Reshaping an antibody against a glutaredoxin-like domain

The starting design was an antibody Fv set against the strands and neighbouring loops of a glutaredoxin-like domain (DUF836) from Corynebacterium. All structures and changes in binding here came from computation, not measurement.

Target sequence: MSTYPVDPAQPANHADRPVTVTLLVRSTCGSCARVREQITPLCVDLHADLDVVDVDGETSLAVEFGDRVPVVLVDDEEVACWEIDDDELVDAVTAARAR

Starting design: VH: QVQLVQSGAEVKKPGSSVKVSCKASGGTFTSYIDHWVRQAPGQGLEWIGRIRPRFGSTNYNQKFKGRATITADKSTSTAYMELSSLRSEDTAVYYCARSGSTRGGALDYWGQGTLVTVSS VL: QIQLTQSPSSLSASVGDRVTITCSASSSISYLYWYQQKPGKAPKAWIYYANNLESGVPSRFSGSGSGTDYTLTISSLQPEDFATYYCQQYHNKLLTFGGGTKVEIK

Here is the predicted structure of the unmutated complex.
């Protein structure tokens, strides 16, 4: 059961702060589908927003990330590509909230 | 320090389309999520949708899906909202608003609004 | 999907009165925000995350609530508090506004 958020005077490191997890994918990428399935329930448990983005919708994304999908970002910072352990995602989201 | 400046008022006929622009200054354009909100005369606020400019990903209020298209141009730091198949009930002030990427849906910055009038 | 119902739709009160505005969600939500809007102006962010005041918001304002039931309270109403107040929820990248509460000063 969640409790209400802390005082606004608290530093950025409180547990209820919204965090976005971005998963960069391609439509024909099988490992992208697997990672999406893996991290979706984890993002729910972490109260993190999951945003799944097809890199082919934007040329600059395809150039930067296309050869490395799936790529996982937490608040726009890359934390993993190709694979991610559950603990790596938990640690990254926790660290983002501490910032 | 973020400022959002919207395009000017428009008068449109039913069945046409309107495209409203929102130019941002201050801050890093791609560090924000841009939202569009409208307000019909004497009525409340109604969320239309949002875009993450860095990634181009969009989410829409179901009411507007199929009629609203939100885009962003990173090179000009400008977001756009296009609404098609206009009806008289689309007459409203249209606002762009920004949420910091770590603030979720908190709409911290608002444009001045663009009045769109739909009449024959 | 998530609907927000604000009560009352309008109220009139004297300077110094305690004012309470409610916002009820059709299902449990995690993130609730309040906005102040004065006539002819864009809304201003006022309270975030149910109970955190935005910078510059007077301490006479407070927010509370969890799950489906949320309140905005003005402990001692001032003339500059004349405005319409909106609640807004955020869930899974989608936003909904409440219908608004117009506060008039007698």
């Amino acid at each position: 059961m969640s409790t209400y958020p802390v005082d606004p005077a608290q530093p950025a490191n409180h547990a209820d702060r919204p965090v976005t997890v971005t998963l960069l994918v391609r439509s024909t990428c099988g490992s992208c589908a697997r990672v999406r399935e893996q991290i979706t329930p984890l993002c729910v448990d972490l109260h993190a927003d999951l945003d799944v983005v097809d890199v082919d919708g934007e040329t600059s994304l395809a150039v930067e990330f296309g050869d490395r999908v799936p790529v996982v970002l937490v608040d726009d910072e890359e934390v993993a590509c190709w694979e991610i352990d559950d603990d790596e995602l938990v640690d990254a989201v926790t660290a983002a909230r501490a910032r | 320090q973020v400022q959002l400046v919207q395009s000017g008022a428009e008068v449109k006929k039913p069945g046409s389309s309107v495209k409203v622009s929102c130019k941002a200054s201050g801050g890093t354009f791609t560090s924000y999520i841009d939202h569009w909100v409208r307000q019909a005369p004497g009525q409340g606020l109604e969320w239309i949708g949002r875009i993450r400019p860095r990634f181009g990903s969009t989410n829409y209020n179901q009411k507007f899906k199929g009629r609203a298209t939100i885009t962003a141009d990173k090179s000009t730091s400008t977001a756009y909202m296009e609404l098609s198949s206009l009806r008289s009930e689309d007459t409203a002030v249209y606002y762009c608003a920004r949420s910091g990427s770590t603030r979720g849906g908190a709409l911290d910055y608002w444009g001045q609004g663009t009045l769109v009038t739909v009449s024959s | 999907q998530i609907q927000l119902t604000q009560s009352p739709s309008s109220l009139s009160a004297s300077v110094g009165d305690r004012v309470t505005i409610t916002c009820s969600a059709s299902s449990s939500i995690s993130y609730l925000y309040w906005y102040q809007q004065k006539p002819g102006k864009a809304p201003k962010a006022w309270i975030y995350y149910a109970n955190n005041l935005e910078s510059g918001v007077p301490s006479r304002f407070s927010g509370s609530g969890s799950g489906t039931d949320y309140t905005l309270t003005i402990s001692s109403l001032q003339p500059e508090d004349f405005a319409t107040y909106y609640c807004q929820q955020y869930h899974n990248k989608l936003l909904t506004f409440g219908g608004g509460t117009k506060v008039e000063i007698k």

With each chain numbered sequentially, much of the interface belonged to CDR-H2. Heavy-chain F55 lay against target T22, L24, V53, L61 and L73, while heavy-chain R52, R54 and S57 made polar contacts around it. The light chain met target P18, D49 and L50. Each candidate was built on and compared with the incumbent, the best design so far.

The first candidate carried light-chain N52R in CDR-L2, and its predicted interaction lost strength against the incumbent. The asparagine had no lasting contact with the target, whereas arginine hydrogen-bonded to the backbone of target A15. That added bond did not explain the decline, and asparagine stayed.

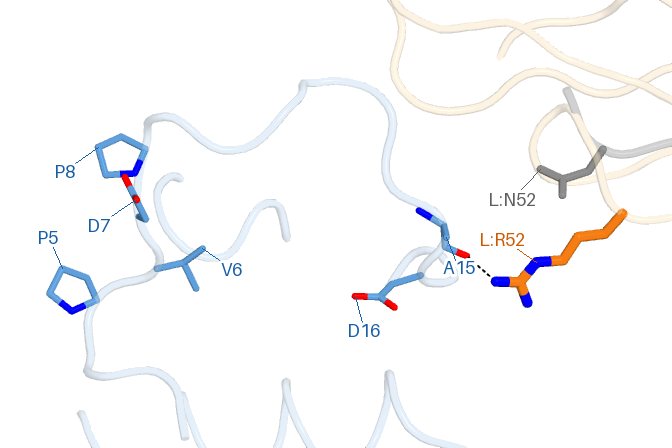
Light-chain N52R, with the old side chain in gray, the new one in orange and target residues including A15 and D16 in blue. Here and below, any dashes link polar atoms that lie close in one sampled model; the description keeps to bonds found in a majority of the models.

Heavy-chain R52L in CDR-H2 made predicted binding far weaker. Arginine had formed salt bridges with target D51 and D76 and a hydrogen bond with target T22. With leucine, the antibody could not be placed reliably, plausibly because a hydrocarbon side chain offers those aspartates neither charge nor hydrogen bonds. Arginine was retained.

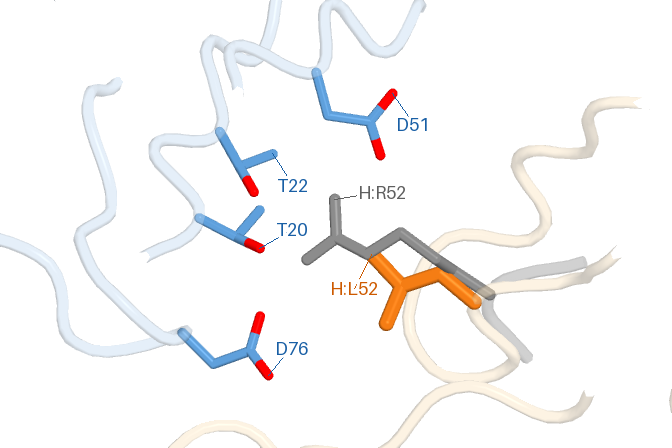
Heavy-chain R52L with target T20, T22, D51 and D76.

With heavy-chain S57W, also in CDR-H2, the modelled binder held the target much less firmly. Serine had hydrogen-bonded to target D51, and the tryptophan candidate had no dependable binding arrangement. Losing the hydroxyl, crowding the target strand with a large ring, or both could have been responsible. The incumbent stood.

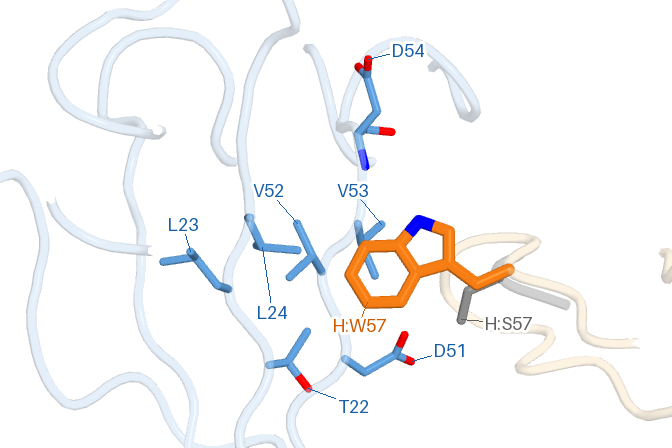
Heavy-chain S57W laid onto the earlier design's pose, with target T22 to L24 and D51 to D54.

Next came light-chain N52F, and predicted affinity was about maintained. Like asparagine, phenylalanine made no persistent contact from this CDR-L2 position. The site seemed to tolerate an aromatic ring without offering it a partner, and the substitution was not carried forward.

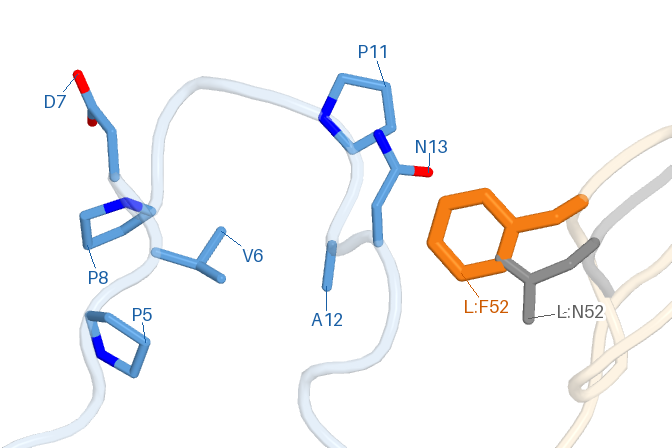
Light-chain N52F with target P5 to P8 and P11 to N13.

The heavy-chain F55Y candidate was predicted to be a severely impaired binder. Phenylalanine had rested on the largely nonpolar patch around target L24, V53, L61 and L73, but tyrosine yielded no trustworthy pose. The two differ only by a hydroxyl, which is costly to bury without a hydrogen-bond partner and may also have lacked room here. Phenylalanine stayed.

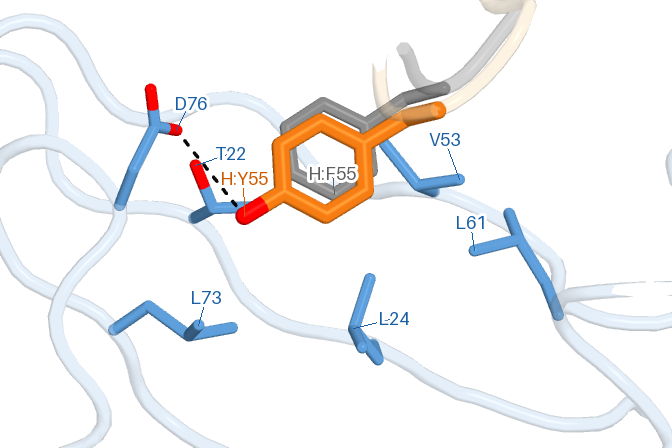
Heavy-chain F55Y with target T22, L24, V53, L61, L73 and D76.

With light-chain I29Y in CDR-L1, the computed interaction gained strength over the incumbent. Isoleucine had made no sustained contact, and tyrosine only grazed target A12. However, the antibody shifted on the target, and heavy-chain S101 gained a hydrogen bond to target D76. The benefit may therefore have come from repositioning more than from the ring's own contact. This candidate became the incumbent.

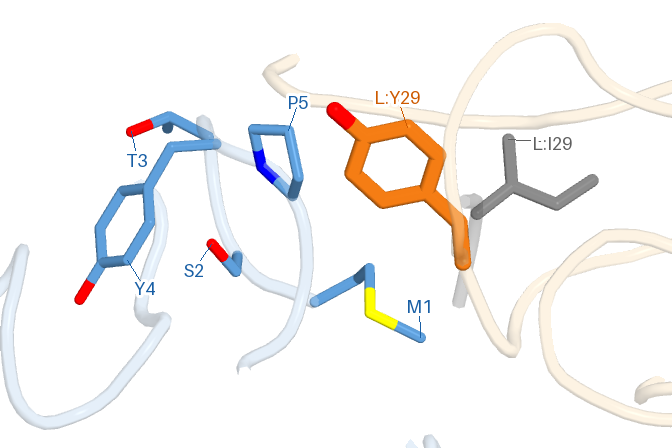
Light-chain I29Y, with the old binder laid onto the new pose, and target M1 to P5.

Heavy-chain T102Q in CDR-H3 made little difference to predicted binding. Glutamine preserved threonine's backbone hydrogen bond to target R17 and its packing against target R17 and D75. It added a hydrogen bond to the backbone of target D75, while heavy-chain S31 lost one to target D76. The gain and loss may have cancelled, and threonine was kept.

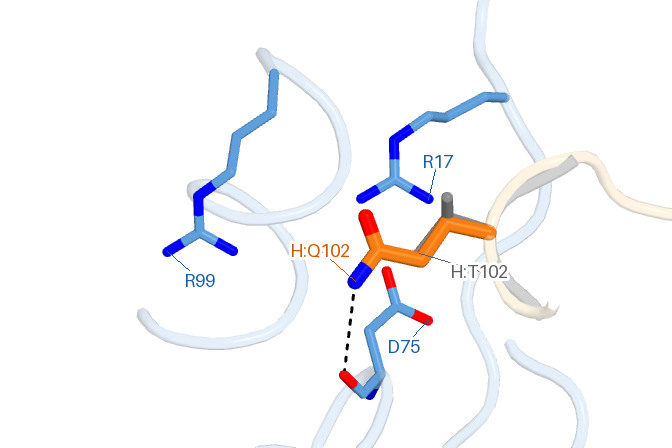
Heavy-chain T102Q with target R17, D75 and R99.

With light-chain S28L in CDR-L1, the binder was predicted to hold the target less firmly. Serine had brushed target A12, while leucine made similarly faint contact with target P11 and H14. Such marginal contacts gave no clear reason for the loss, and the substitution was dropped.

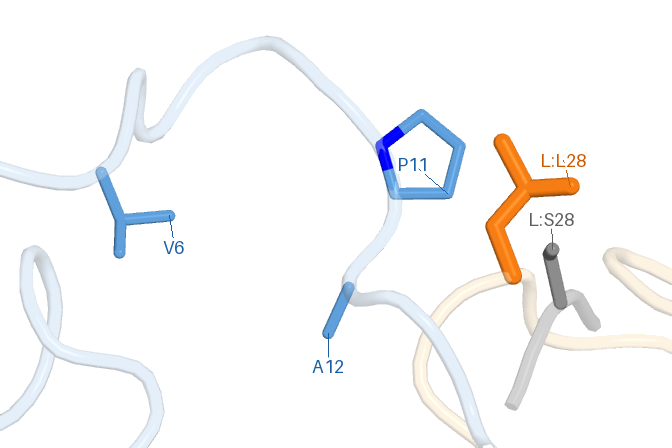
Light-chain S28L with target V6, P11 and A12.

Light-chain Y49R in CDR-L2 followed, and predicted affinity worsened sharply. Tyrosine had lain against target R17 and P18, whereas the arginine candidate found no convincing placement. A positive charge beside target R17 was probably a poor replacement for a packing surface. The incumbent was unchanged.

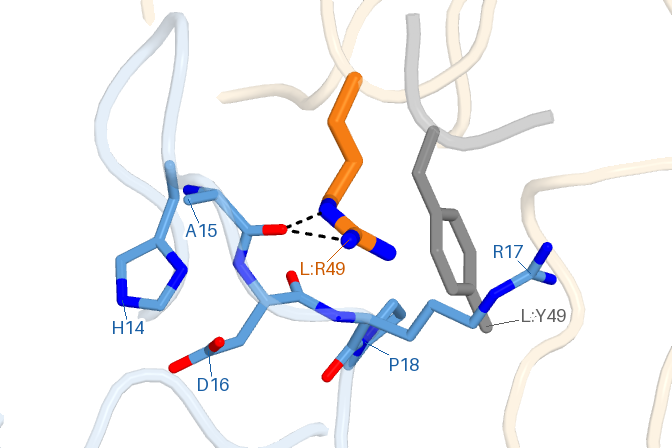
Light-chain Y49R with target H14 to P18.

The candidate bearing heavy-chain S31Y in CDR-H1 was a far poorer binder by prediction. In the incumbent, serine hydrogen-bonded to target D76, but with tyrosine the pose became uncertain. The ring may have been too large for a spot where a short side chain already reached the target. Serine remained.

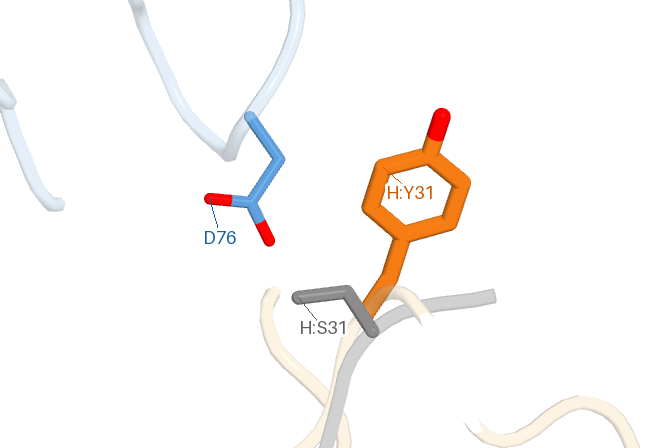
Heavy-chain S31Y with target D76.

The modelled interaction of the light-chain Y49I candidate gained strength over the incumbent. Isoleucine still packed against target R17 but gave up tyrosine's contact with target P18. The pose shifted, and heavy-chain S31 lost its hydrogen bond to target D76. These losses did not explain the gain, although a smaller nonpolar side chain may have let the antibody settle differently. They also suggested that heavy-chain S31Y had suffered from more than a missing hydrogen bond. Light-chain Y49I joined I29Y in the incumbent.

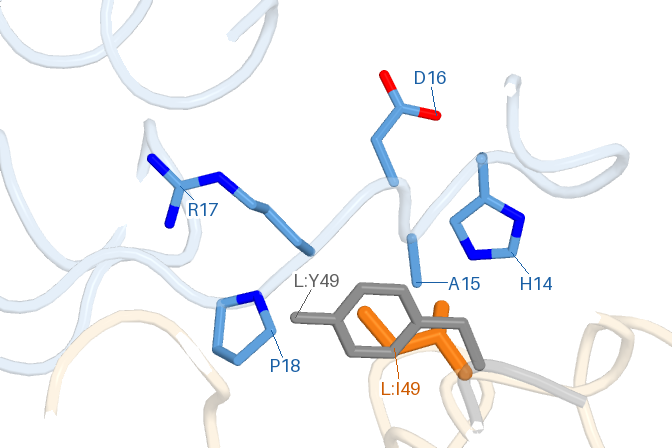
Light-chain Y49I with target H14 to P18.

Light-chain Y90N in CDR-L3 made computed binding much weaker. Tyrosine had both packed against target P18 and hydrogen-bonded to target D49. Asparagine maintained neither contact, and light-chain Y31 also lost its hydrogen bond to the backbone of target R17. Though polar, asparagine was probably too short to do either of tyrosine's jobs, and it was discarded.

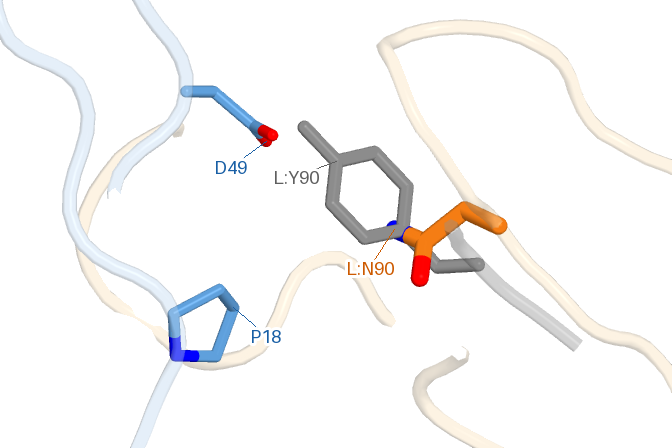
Light-chain Y90N with target P18 and D49.

With light-chain Y90L, the binder was expected to hold the target less firmly than the incumbent. Leucine preserved the packing against target P18 but could not hydrogen-bond to target D49. The setback was smaller than with asparagine, suggesting that tyrosine's nonpolar surface and its hydroxyl both contributed. Tyrosine kept its place.

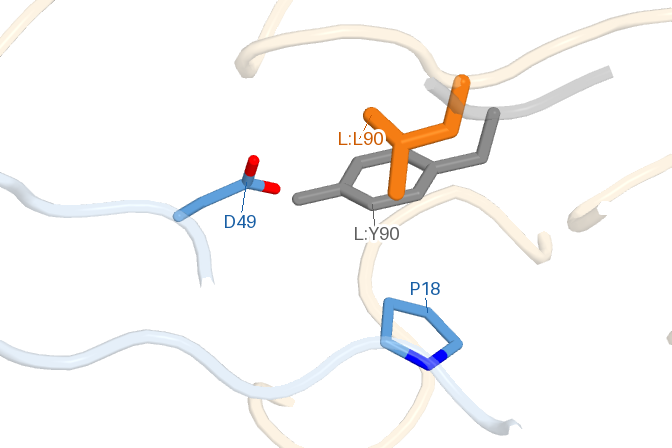
Light-chain Y90L with target P18 and D49.

For heavy-chain T102R, predicted affinity stayed about level. Threonine had made a backbone hydrogen bond to target R17 and rested against target D75. Arginine instead formed a salt bridge with target E77, while coming close to the positive charge of target R99. Repulsion and the lost contacts may have offset the new attraction, and threonine again stayed.

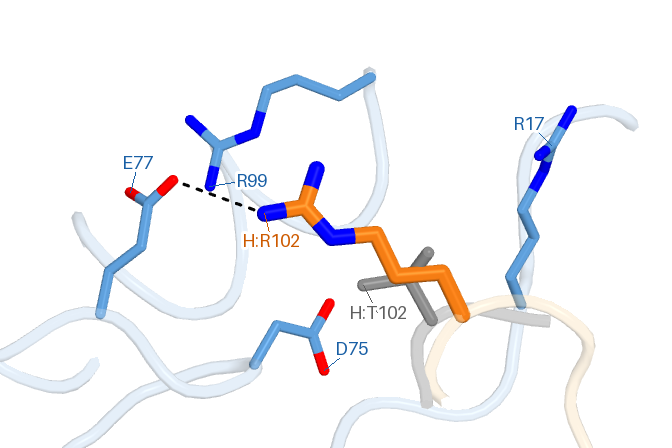
Heavy-chain T102R with target R17, D75, E77 and R99.

The heavy-chain G100E candidate, altered in CDR-H3, was predicted to be an improved binder. Neither glycine nor glutamate consistently touched the target, but contacts appeared elsewhere. Heavy-chain F55 packed against target D76, heavy-chain S101 made a backbone hydrogen bond to target R17, and light-chain Y29 hydrogen-bonded to the backbone of target P8. Replacing a flexible glycine may have steadied the loop and helped indirectly. The substitution was kept.

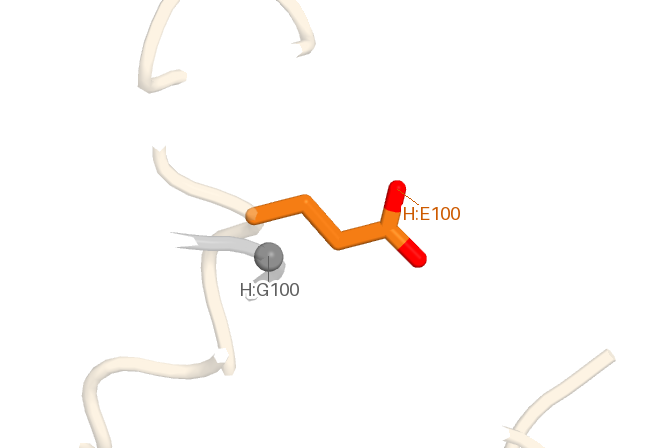
Heavy-chain G100E, with no target residue close enough to be drawn.

The best design overall combined light-chain I29Y and Y49I with heavy-chain G100E. It was predicted to bind far better than the starting design, and its interface was modelled with confidence.

Final design: VH: QVQLVQSGAEVKKPGSSVKVSCKASGGTFTSYIDHWVRQAPGQGLEWIGRIRPRFGSTNYNQKFKGRATITADKSTSTAYMELSSLRSEDTAVYYCARSESTRGGALDYWGQGTLVTVSS VL: QIQLTQSPSSLSASVGDRVTITCSASSSYSYLYWYQQKPGKAPKAWIYIANNLESGVPSRFSGSGSGTDYTLTISSLQPEDFATYYCQQYHNKLLTFGGGTKVEIK

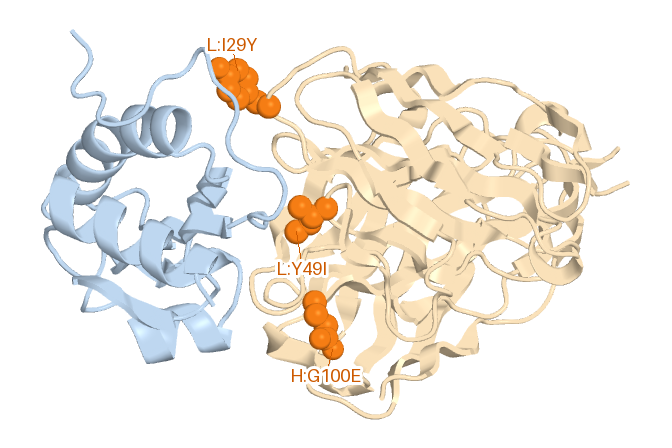
The whole final complex, with the target in pale blue, the binder in pale orange and side chains that differ from the start as orange spheres.

Against this target, the predictions favored a nonpolar centre with well-matched polar contacts around it. That meant phenylalanine at heavy-chain 55 for the patch around target L24, V53, L61 and L73, arginine at heavy-chain 52 for target D51 and D76, and a small hydrogen-bonding serine at heavy-chain 57. Heavy-chain R54 bonded to the backbone of target D76, heavy-chain K74 paired with target E58, and light-chain K93 bonded to the backbone of target L50, though none was tested by substitution.

On the light chain, the predictions favored tyrosine at 90 to span target P18 and D49, isoleucine at 49 beside target D16 and R17, and tyrosine at 29, which ended up against target P8 and H47. They also preferred glutamate to glycine at heavy-chain 100, despite its lack of direct contact. They argued against a hydroxyl on heavy-chain F55, leucine in place of heavy-chain R52, large rings at heavy-chain 31 or 57, arginine at light-chain 49 or 52, leucine at light-chain 28, and shorter side chains at light-chain 90.